The starting design is a 65-residue minibinder that rests its third and fourth helices, and the loop between them, against a bacterial flavodoxin.

Starting design: MTLEEFAEELLGMEKEEAAERMVEYLRENGMEKKAELFARIAEKSPRQDLASLVKLFVKMVERHR

Flavodoxin target: MATIGLFYGSSLGNTETVAEKIRDLLEGHSVEMHDIAAVTKDSFAEYDYLILGIPTWDYGQIQSDWGEFWQELGTVDFSGKLVALFGLGDQFGYADYFLDAMGMLHDVVIEQGGAVVGYWPIKGYEFEESKALTEDGKEFVGLAIDEDQQPELTDERVEAWVAQIEDEFDF

In silico complex, binder last:
Amino acid sequence: MATIGLFYGSSLGNTETVAEKIRDLLEGHSVEMHDIAAVTKDSFAEYDYLILGIPTWDYGQIQSDWGEFWQELGTVDFSGKLVALFGLGDQFGYADYFLDAMGMLHDVVIEQGGAVVGYWPIKGYEFEESKALTEDGKEFVGLAIDEDQQPELTDERVEAWVAQIEDEFDF
Amino acid sequence: MTLEEFAEELLGMEKEEAAERMVEYLRENGMEKKAELFARIAEKSPRQDLASLVKLFVKMVERHR
């Protein structure tokens, strides 16, 4: 059994709902849920394993609670930690900005020494541009969820991704 | 050589060489899944610095036991 810190920012509750699905699929482990609106940089220090969830709003904007924490986030030491990301976006409504907040969060995690797992294929999505792509453009840097266009795929995507990151964390 | 002594030696290498040595260490100690994970992390995160990679490696070795 491992202790996992799950940190999320949620404006309308969709990201929180996905976070709860992820927690529930990790029943063999202790998942401690943190709303980013209520944390400090020290909240991250306890965990060797992190799951971070962030929706993209408007034209690629970071969700507001993450945005308020963003400067302090840049002081967090992610070194020695394994970090898995999930992001919510609208691939048709904001096709040029799909999951941009997750890409920006990924970049901060890397800059602060973190090791990212849970990369996810772009197959099955239709978008124009995304900041959340790997350098070769074949994967997202985390789980891609679209509750606006593909809500019926969320459960199977989350189930598959949780199995993947459980294996990649290698408790 | 102790893990601490090995870690100090790694910090004196070029990052690519150190990554190869860390992967080799993990495989030689029967930690094949962690070796595969570590190799992917080093490849997919080229901006991650050597000190951060060594810290992750040490934690992987210590937690295996």
């Amino acid at each position: 059994m491992a202790t996992i810190g799950l940190f999320y920012g949620s404006s309308l509750g969709n990201t929180e709902t996905v976070a709860e699905k992820i927690r529930d699929l990790l029943e063999g482990h202790s998942v401690e849920m943190h709303d980013i609106a209520a944390v400090t940089k020290d909240s991250f220090a306890e965990y060797d394993y992190l799951i971070l969830g962030i929706p993209t709003w408007d034209y690629g904007q970071i969700q507001s609670d993450w945005g308020e924490f963003w400067q302090e986030l840049g002081t967090v030491d992610f070194s020695g930690k394994l970090v898995a990301l999930f992001g919510l976006g609208d691939q048709f409504g904001y096709a040029d900005y799909f999951l941009d907040a997750m890409g920006m969060l990924h970049d901060v995690v890397i800059e602060q020494g973190g090791a990212v797992v849970g990369y996810w294929p772009i197959k099955g999505y239709e978008f124009e541009e995304s900041k959340a792509l790997t350098e070769d453009g074949k994967e997202f840097v985390g789980l891609a969820i679209d509750e606006d266009q593909q809500p019926e795929l969320t459960d199977e995507r989350v189930e598959a991704w949780v199995a993947q990151i459980e294996d990649e964390f290698d408790f | 050589m102790t893990l601490e002594e090995f870690a100090e030696e790694l910090l004196g290498m070029e990052k690519e060489e150190a990554a190869e040595r860390m992967v080799e260490y993990l495989r030689e100690n029967g930690m094949e899944k962690k070796a595969e994970l570590f190799a992917r992390i080093a490849e997919k995160s080229p901006r991650q610095d050597l000190a951060s990679l060594v810290k992750l490696f040490v934690k992987m070795v210590e937690r295996h036991r």

In the middle of the interface, the binder's Leu37, Ile41 and Leu56 cover a nonpolar patch around target Leu82 and Ala115. Around the rim, binder lysines and arginines form salt bridges with acidic target residues, including Asp48, Glu139, Asp167, Glu168 and Asp170.

All structures and changes in binding here come from computation, not experiment. Each step makes a pair of swaps in the working design, meaning the best binder so far.

## Step 1: Lys33 and Leu56

Does p.Lys33Ser + p.Leu56Arg damage the interface?

Result: Yes, predicted binding suffers badly, and the working design stays. The variant has no reliable pose, leaving only the old contacts as clues. Serine probably forfeits Lys33's salt bridges to target Asp167 and Asp170, while arginine brings a charge to where Leu56 meets target Gly80 and Leu82.

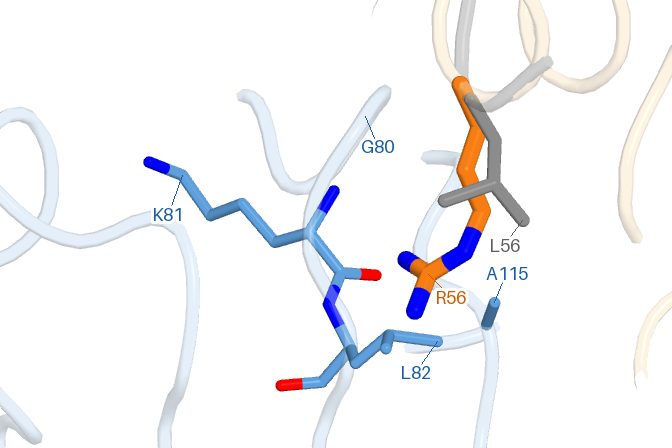
The p.Leu56Arg swap laid onto the earlier pose, with the old side chain gray, the new one orange, and target Gly80, Leu82 and Ala115 blue. The close-ups each come from a single predicted structure, whose polar contacts are dashed; only those that persist from model to model count as bonds in the text.

## Step 2: Leu37 and Gln48

Would p.Leu37Ala + p.Gln48Val be preferred over the working design?

Result: No, the working design is predicted to bind far better. Leu37 rests against target Leu82 and Glu168, whereas alanine only grazes Glu168. Val48 reaches target Ile110 but gives up glutamine's hydrogen bonds to the backbone of Gly113 and Gly114. Either loss could be responsible.

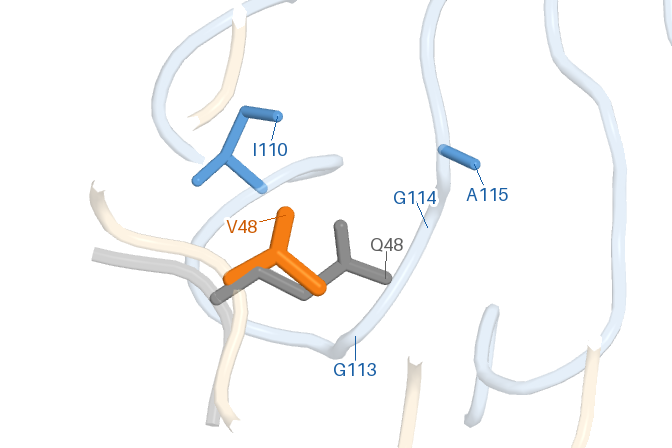
The p.Gln48Val swap beside target Ile110, Gly113, Gly114 and Ala115.

## Step 3: Arg40 and Lys44

Does p.Arg40His + p.Lys44Val raise, lower or preserve binding?

Result: It sharply lowers predicted binding. Val44 still leans on target Tyr119, but the salt bridges from Arg40 to target Glu168 and from Lys44 to target Glu139 disappear. This acidic edge seems to favor long, positively charged partners.

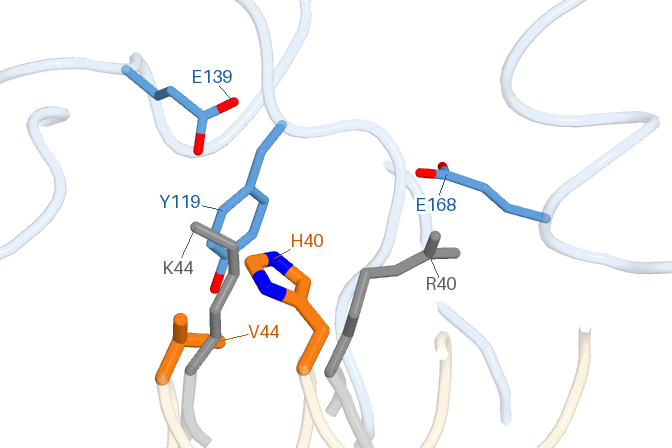
The p.Arg40His + p.Lys44Val swaps with target Tyr119, Glu139 and Glu168.

## Step 4: Leu56 and Arg63

Does p.Leu56Arg + p.Arg63Lys help or hurt?

Result: It hurts predicted binding greatly, and no dependable pose emerges. Lysine retains the charge that Arg63 offers target Asp48, so suspicion falls on Arg56, which again replaces a leucine on the nonpolar patch.

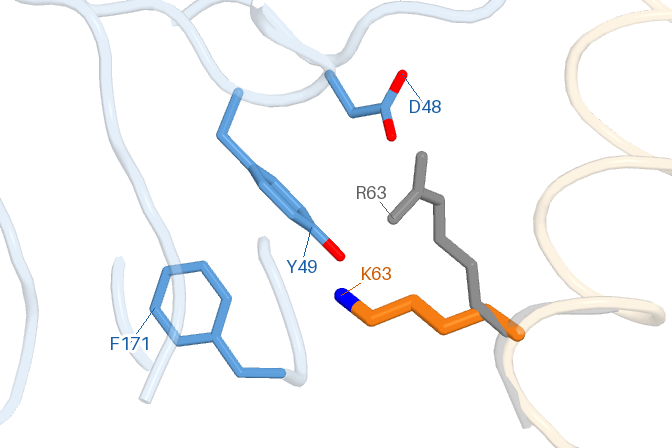
The p.Arg63Lys swap laid onto the earlier pose, near target Asp48, Tyr49 and Phe171.

## Step 5: Lys33 and Arg47

Is the interface harmed by p.Lys33Leu + p.Arg47Lys?

Result: Yes, binding is expected to suffer. Leu33 makes no lasting contact where lysine pairs with target Asp167 and Asp170. Lys47, although still positive, loses arginine's salt bridge to target Asp107 and only brushes Ile110. Conserving a charge does not always conserve its contact.

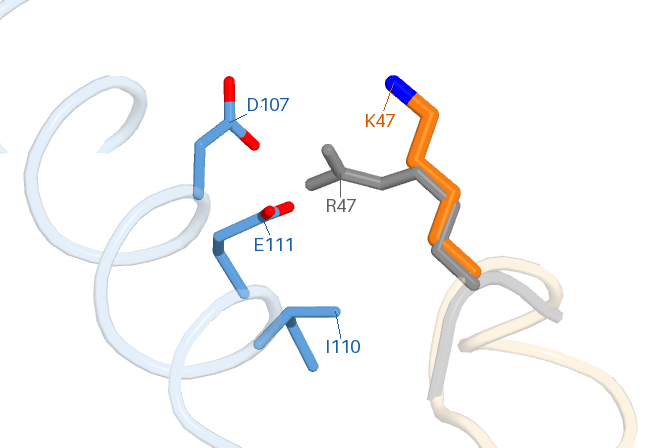
The p.Arg47Lys swap beside target Asp107, Ile110 and Glu111.

## Step 6: Lys34 and Ser52

Would p.Lys34Arg + p.Ser52Leu engage the target better than the working design?

Result: No, its computed binding is far worse, and its placement is uncertain. Lys34 engages both the backbone and side chain of target Asp170, a geometry arginine may not reproduce. Little Ser52 sits against target Gly113, where leucine may lack room.

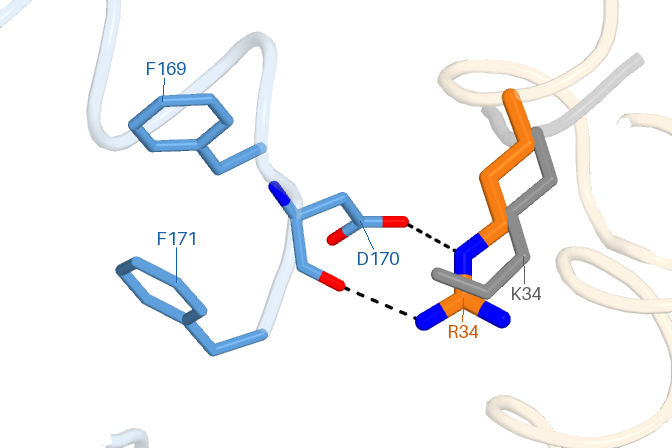
The p.Lys34Arg swap with target Phe169, Asp170 and Phe171.

## Step 7: Arg40 and Ile41

Does binding rise, fall or hold with p.Arg40Glu + p.Ile41Glu?

Result: Predicted binding falls steeply, with no trustworthy pose to inspect. Glu40 would face target Glu168 with a like charge, turning a salt bridge into repulsion. Glu41 would put a carboxylate, which is costly to bury, where isoleucine covers target Ala115.

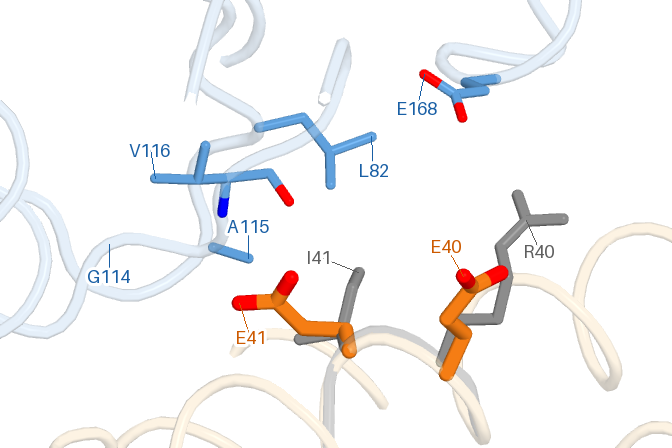
The p.Arg40Glu + p.Ile41Glu swaps laid onto the earlier pose, near target Leu82, Ala115 and Glu168.

## Step 8: Ile41 and Leu56

Is p.Ile41Val + p.Leu56Tyr a help or a hindrance?

Result: It is a severe hindrance to predicted binding, and the variant cannot be placed reliably. Valine only trims the side chain facing target Ala115. Tyrosine is the bigger change, and its ring and hydroxyl may fit poorly in leucine's spot by target Gly80 and Leu82.

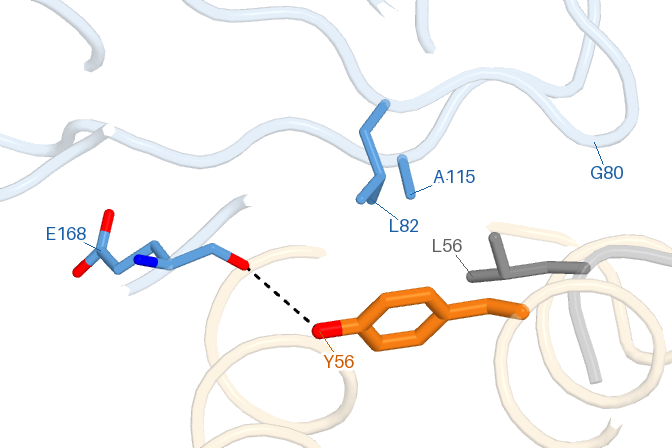
The p.Leu56Tyr swap with target Gly80, Leu82, Ala115 and Glu168.

## Step 9: Lys34 and Lys59

Does p.Lys34Asn + p.Lys59Asn weaken the interface?

Result: Yes, modelled binding suffers heavily, with no convincing pose. Lys34 pairs with target Asp170, and Lys59 with target Asp48. Short, neutral asparagine cannot form those salt bridges, so each helix probably loses an anchor.

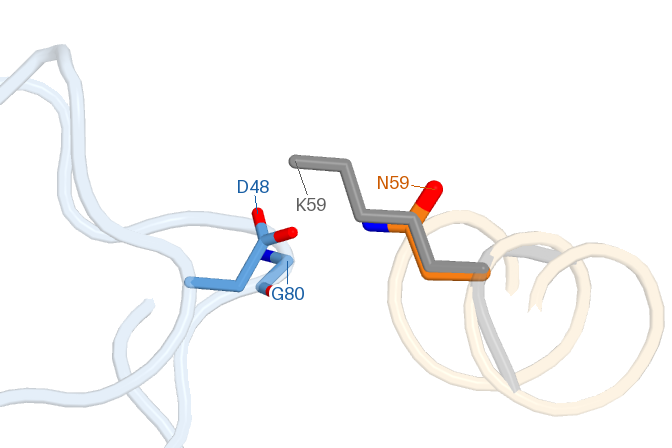
The p.Lys59Asn swap laid onto the earlier pose, near target Asp48 and Gly80.

## Step 10: Arg47 and Lys59

Would p.Arg47Gln + p.Lys59Arg be favored over the working design?

Result: No, the working design, still the starting sequence, is predicted to bind better. Gln47 stays against target Ile110 but loses the salt bridge to Asp107. Arg59 keeps the bridge to target Asp48 but leaves Gly80. The cost could come from either swap.

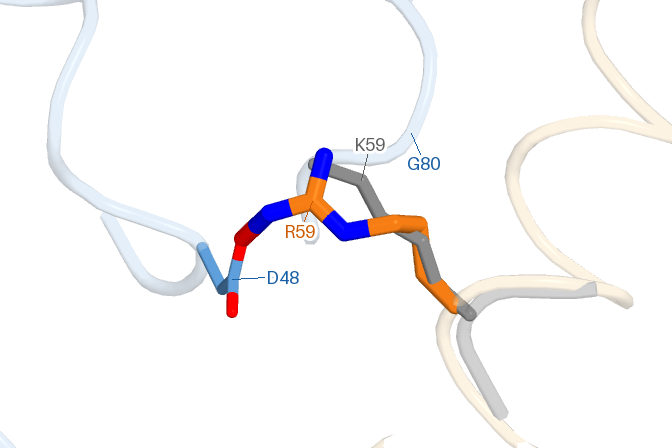
The p.Lys59Arg swap beside target Asp48 and Gly80.

## Step 11: Arg47 and Gln48

Does p.Arg47Ala + p.Gln48Leu raise, lower or preserve binding?

Result: It raises predicted binding, and both swaps enter the working design. Leu48 trades glutamine's hydrogen bonds for packing along target Gly113, Gly114 and Ala115, and binder Ile41 gains contact with target Val117. Ala47 gives up the salt bridge to target Asp107, so that bridge appears dispensable here. Extra nonpolar coverage plausibly outweighs the polar losses.

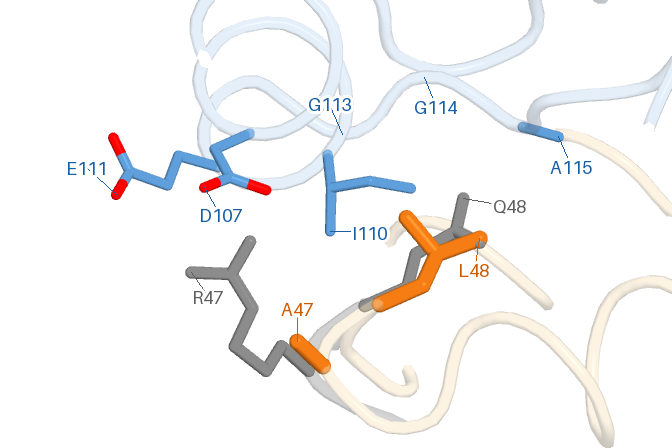
The p.Arg47Ala + p.Gln48Leu swaps with target Asp107, Ile110, Gly113, Gly114 and Ala115.

## Step 12: Lys44 and Lys59

Does p.Lys44Tyr + p.Lys59Gln help or hurt?

Result: It hurts computed binding badly. Tyr44 still meets target Tyr119 and Gln59 still meets target Gly80, but the salt bridges to target Glu139 and Asp48 are gone. The surviving packing apparently cannot make up for losing both charges.

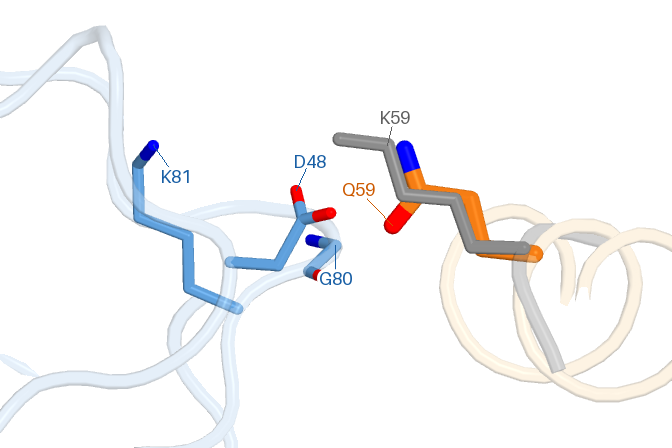
The p.Lys59Gln swap near target Asp48, Gly80 and Lys81.

## Step 13: Leu37 and Lys55

Does p.Leu37Thr + p.Lys55Ala damage the interface?

Result: No, it is predicted to benefit binding, and both swaps are carried forward. Thr37 keeps leucine's contact with target Glu168 and adds a hydrogen bond to its backbone. Ala55 sheds lysine's salt bridge to target Asp77 and hydrogen bond to Ser79. The new backbone bond may be worth more, or holding a flexible lysine there may bring little net reward.

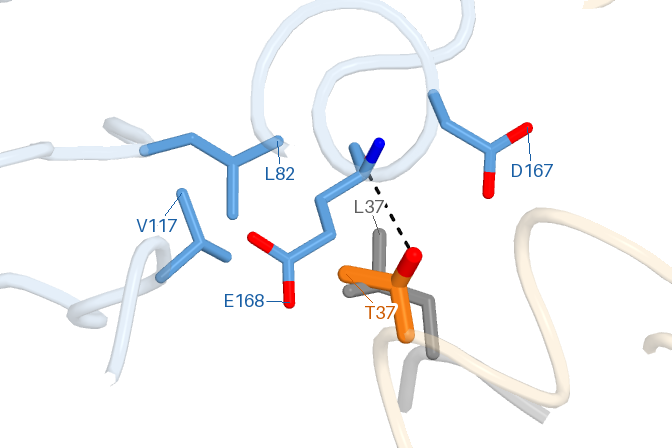
The p.Leu37Thr swap with target Leu82, Val117, Asp167 and Glu168.

## Step 14: Ala47 and Leu48

Would p.Ala47Leu + p.Leu48Pro be preferred for engaging the target?

Result: No, the working design is expected to bind better. Leu47 only skims target Ile110, as alanine does, while Pro48 touches Ile110, Gly113 and Gly114 but misses Ala115. Binder Ser45 switches its hydrogen bond from target Tyr119 to Glu135. Proline's rigid backbone may reshape the loop unfavorably, despite some new contacts.

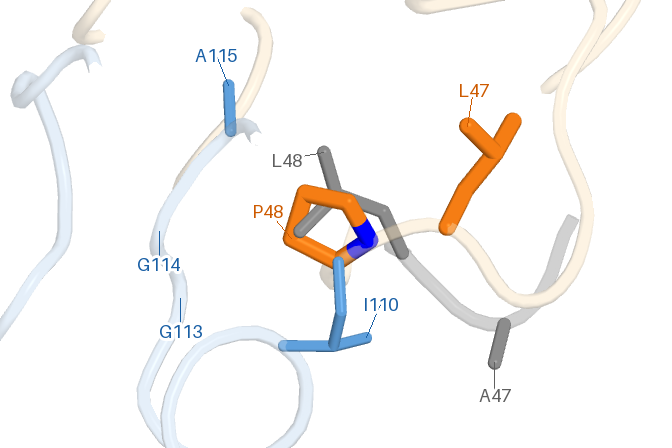
The p.Ala47Leu + p.Leu48Pro swaps beside target Ile110, Gly113, Gly114 and Ala115.

## Step 15: Lys33 and Leu56

Does binding rise, fall or hold with p.Lys33His + p.Leu56His?

Result: Predicted binding falls a long way. His33 replaces the salt bridge to target Asp167 with a hydrogen bond. His56 finds new neighbors, bonding to the backbone of target Gly113 and Ala115, but leaves Leu82. Binder Thr37 also loses its bond to target Glu168. The new polar contacts seem a poor exchange.

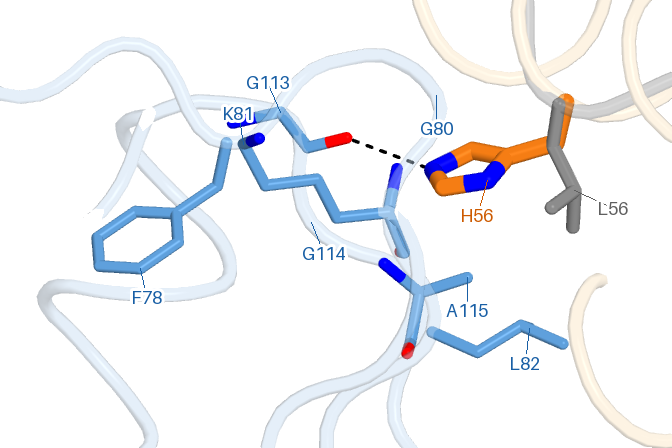
The p.Leu56His swap among target Gly80, Lys81, Leu82, Gly113, Gly114 and Ala115.

## Step 16: Phe38 and Ile41

Does p.Phe38His + p.Ile41Val help or hurt?

Result: It helps predicted binding, and both swaps join the working design. Neither residue at 38 steadily touches the target, and Val41 keeps target Ala115 while losing Val117, so the direct contacts do not explain the gain. The helices may settle differently, since binder Ala55 now rests on target Ser79 and binder Leu56 reaches Ala115. Valine's acceptance here also points to Tyr56 as the likelier problem in step 8.

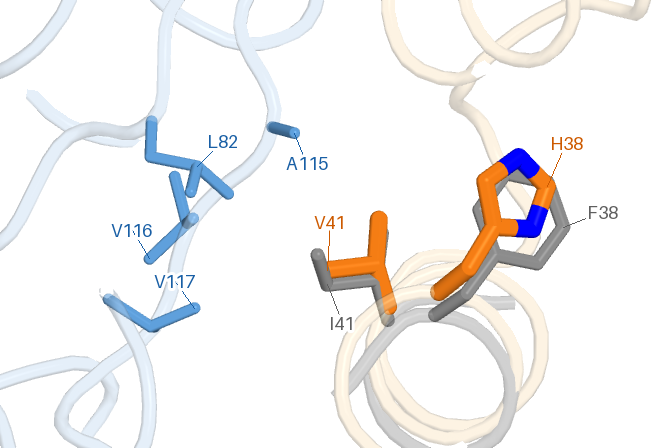
The p.Phe38His + p.Ile41Val swaps with target Leu82, Ala115, Val116 and Val117.

## Step 17: Lys44 and Lys59

Is the interface harmed by p.Lys44Arg + p.Lys59Met?

Result: No, predicted binding holds about level, and the working design is unchanged. Arg44 preserves both the contact with target Tyr119 and the salt bridge to Glu139. Met59 loses the bridge to target Asp48 but lies against Asp48, Gly80 and Leu82, which may compensate. Either feature could explain the contrast with step 12.

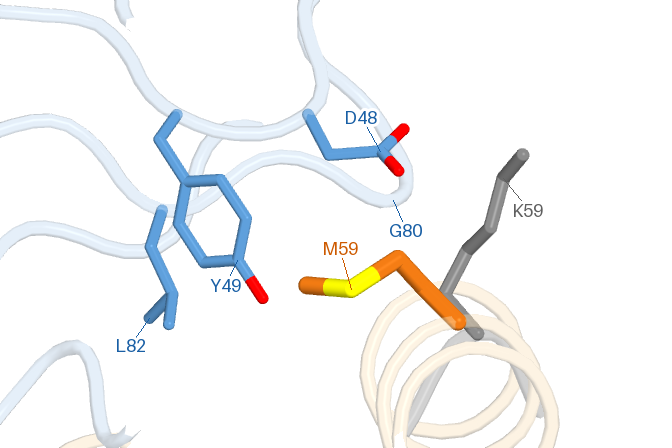
The p.Lys59Met swap near target Asp48, Tyr49, Gly80 and Leu82.

## Step 18: Thr37 and Ala55

Would p.Thr37Leu + p.Ala55Lys be favored over the working design?

Result: No, undoing step 13 weakens predicted binding. Lys55 recovers its links to target Asp77 and Ser79, and Leu37 meets target Leu82, but the hydrogen bond to the Glu168 backbone is lost. Thr37 with Ala55 is again preferred, although their separate contributions remain unknown.

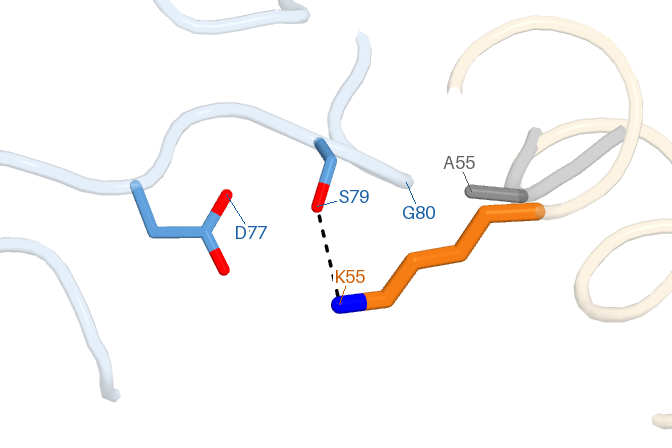
The p.Ala55Lys swap beside target Asp77, Ser79 and Gly80.

## What this flavodoxin wants

The best design overall comes from step 16 and carries p.Leu37Thr + p.Phe38His + p.Ile41Val + p.Arg47Ala + p.Gln48Leu + p.Lys55Ala. It is predicted to bind far better than the start, with a confidently modelled interface.

Final design: MTLEEFAEELLGMEKEEAAERMVEYLRENGMEKKAETHARVAEKSPALDLASLVALFVKMVERHR

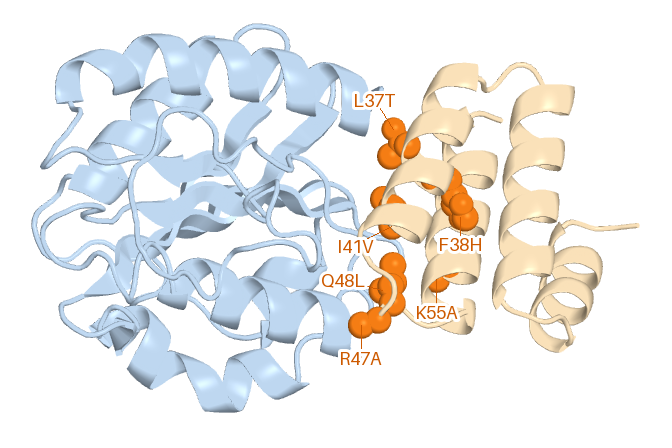
The whole final complex, with the target pale blue, the binder pale orange and side chains that differ from the start as orange spheres.

In the center, the predictions favor aliphatic side chains on the binder: Leu56 against target Leu82 and Ala115, valine or isoleucine at 41 over Ala115, and Leu48 along target Ile110, Gly113 and Ala115. Every variant with arginine, tyrosine or histidine at 56 fares far worse. Glutamate at 40 or 41, proline at 48 and leucine at 52 also look best avoided, though each is tested only alongside another swap.

At the rim, the predictions favor positive charges along helix 3: Lys33 and Lys34 toward target Asp167 and Asp170, Arg40 toward target Glu168, and lysine or arginine at 44 toward target Glu139. On helix 4, Lys59 and Arg63 face target Asp48, and methionine at 59 is tolerated in the company of Arg44.

Not every salt bridge needs keeping. Alanine is favored at 47 when paired with Leu48, and at 55 when paired with Thr37, which bonds to the target's backbone. Overall, the predictions favor a snug nonpolar center, a backbone hydrogen bond beside it, and long positive side chains reaching from helix 3 to the target's acidic edge.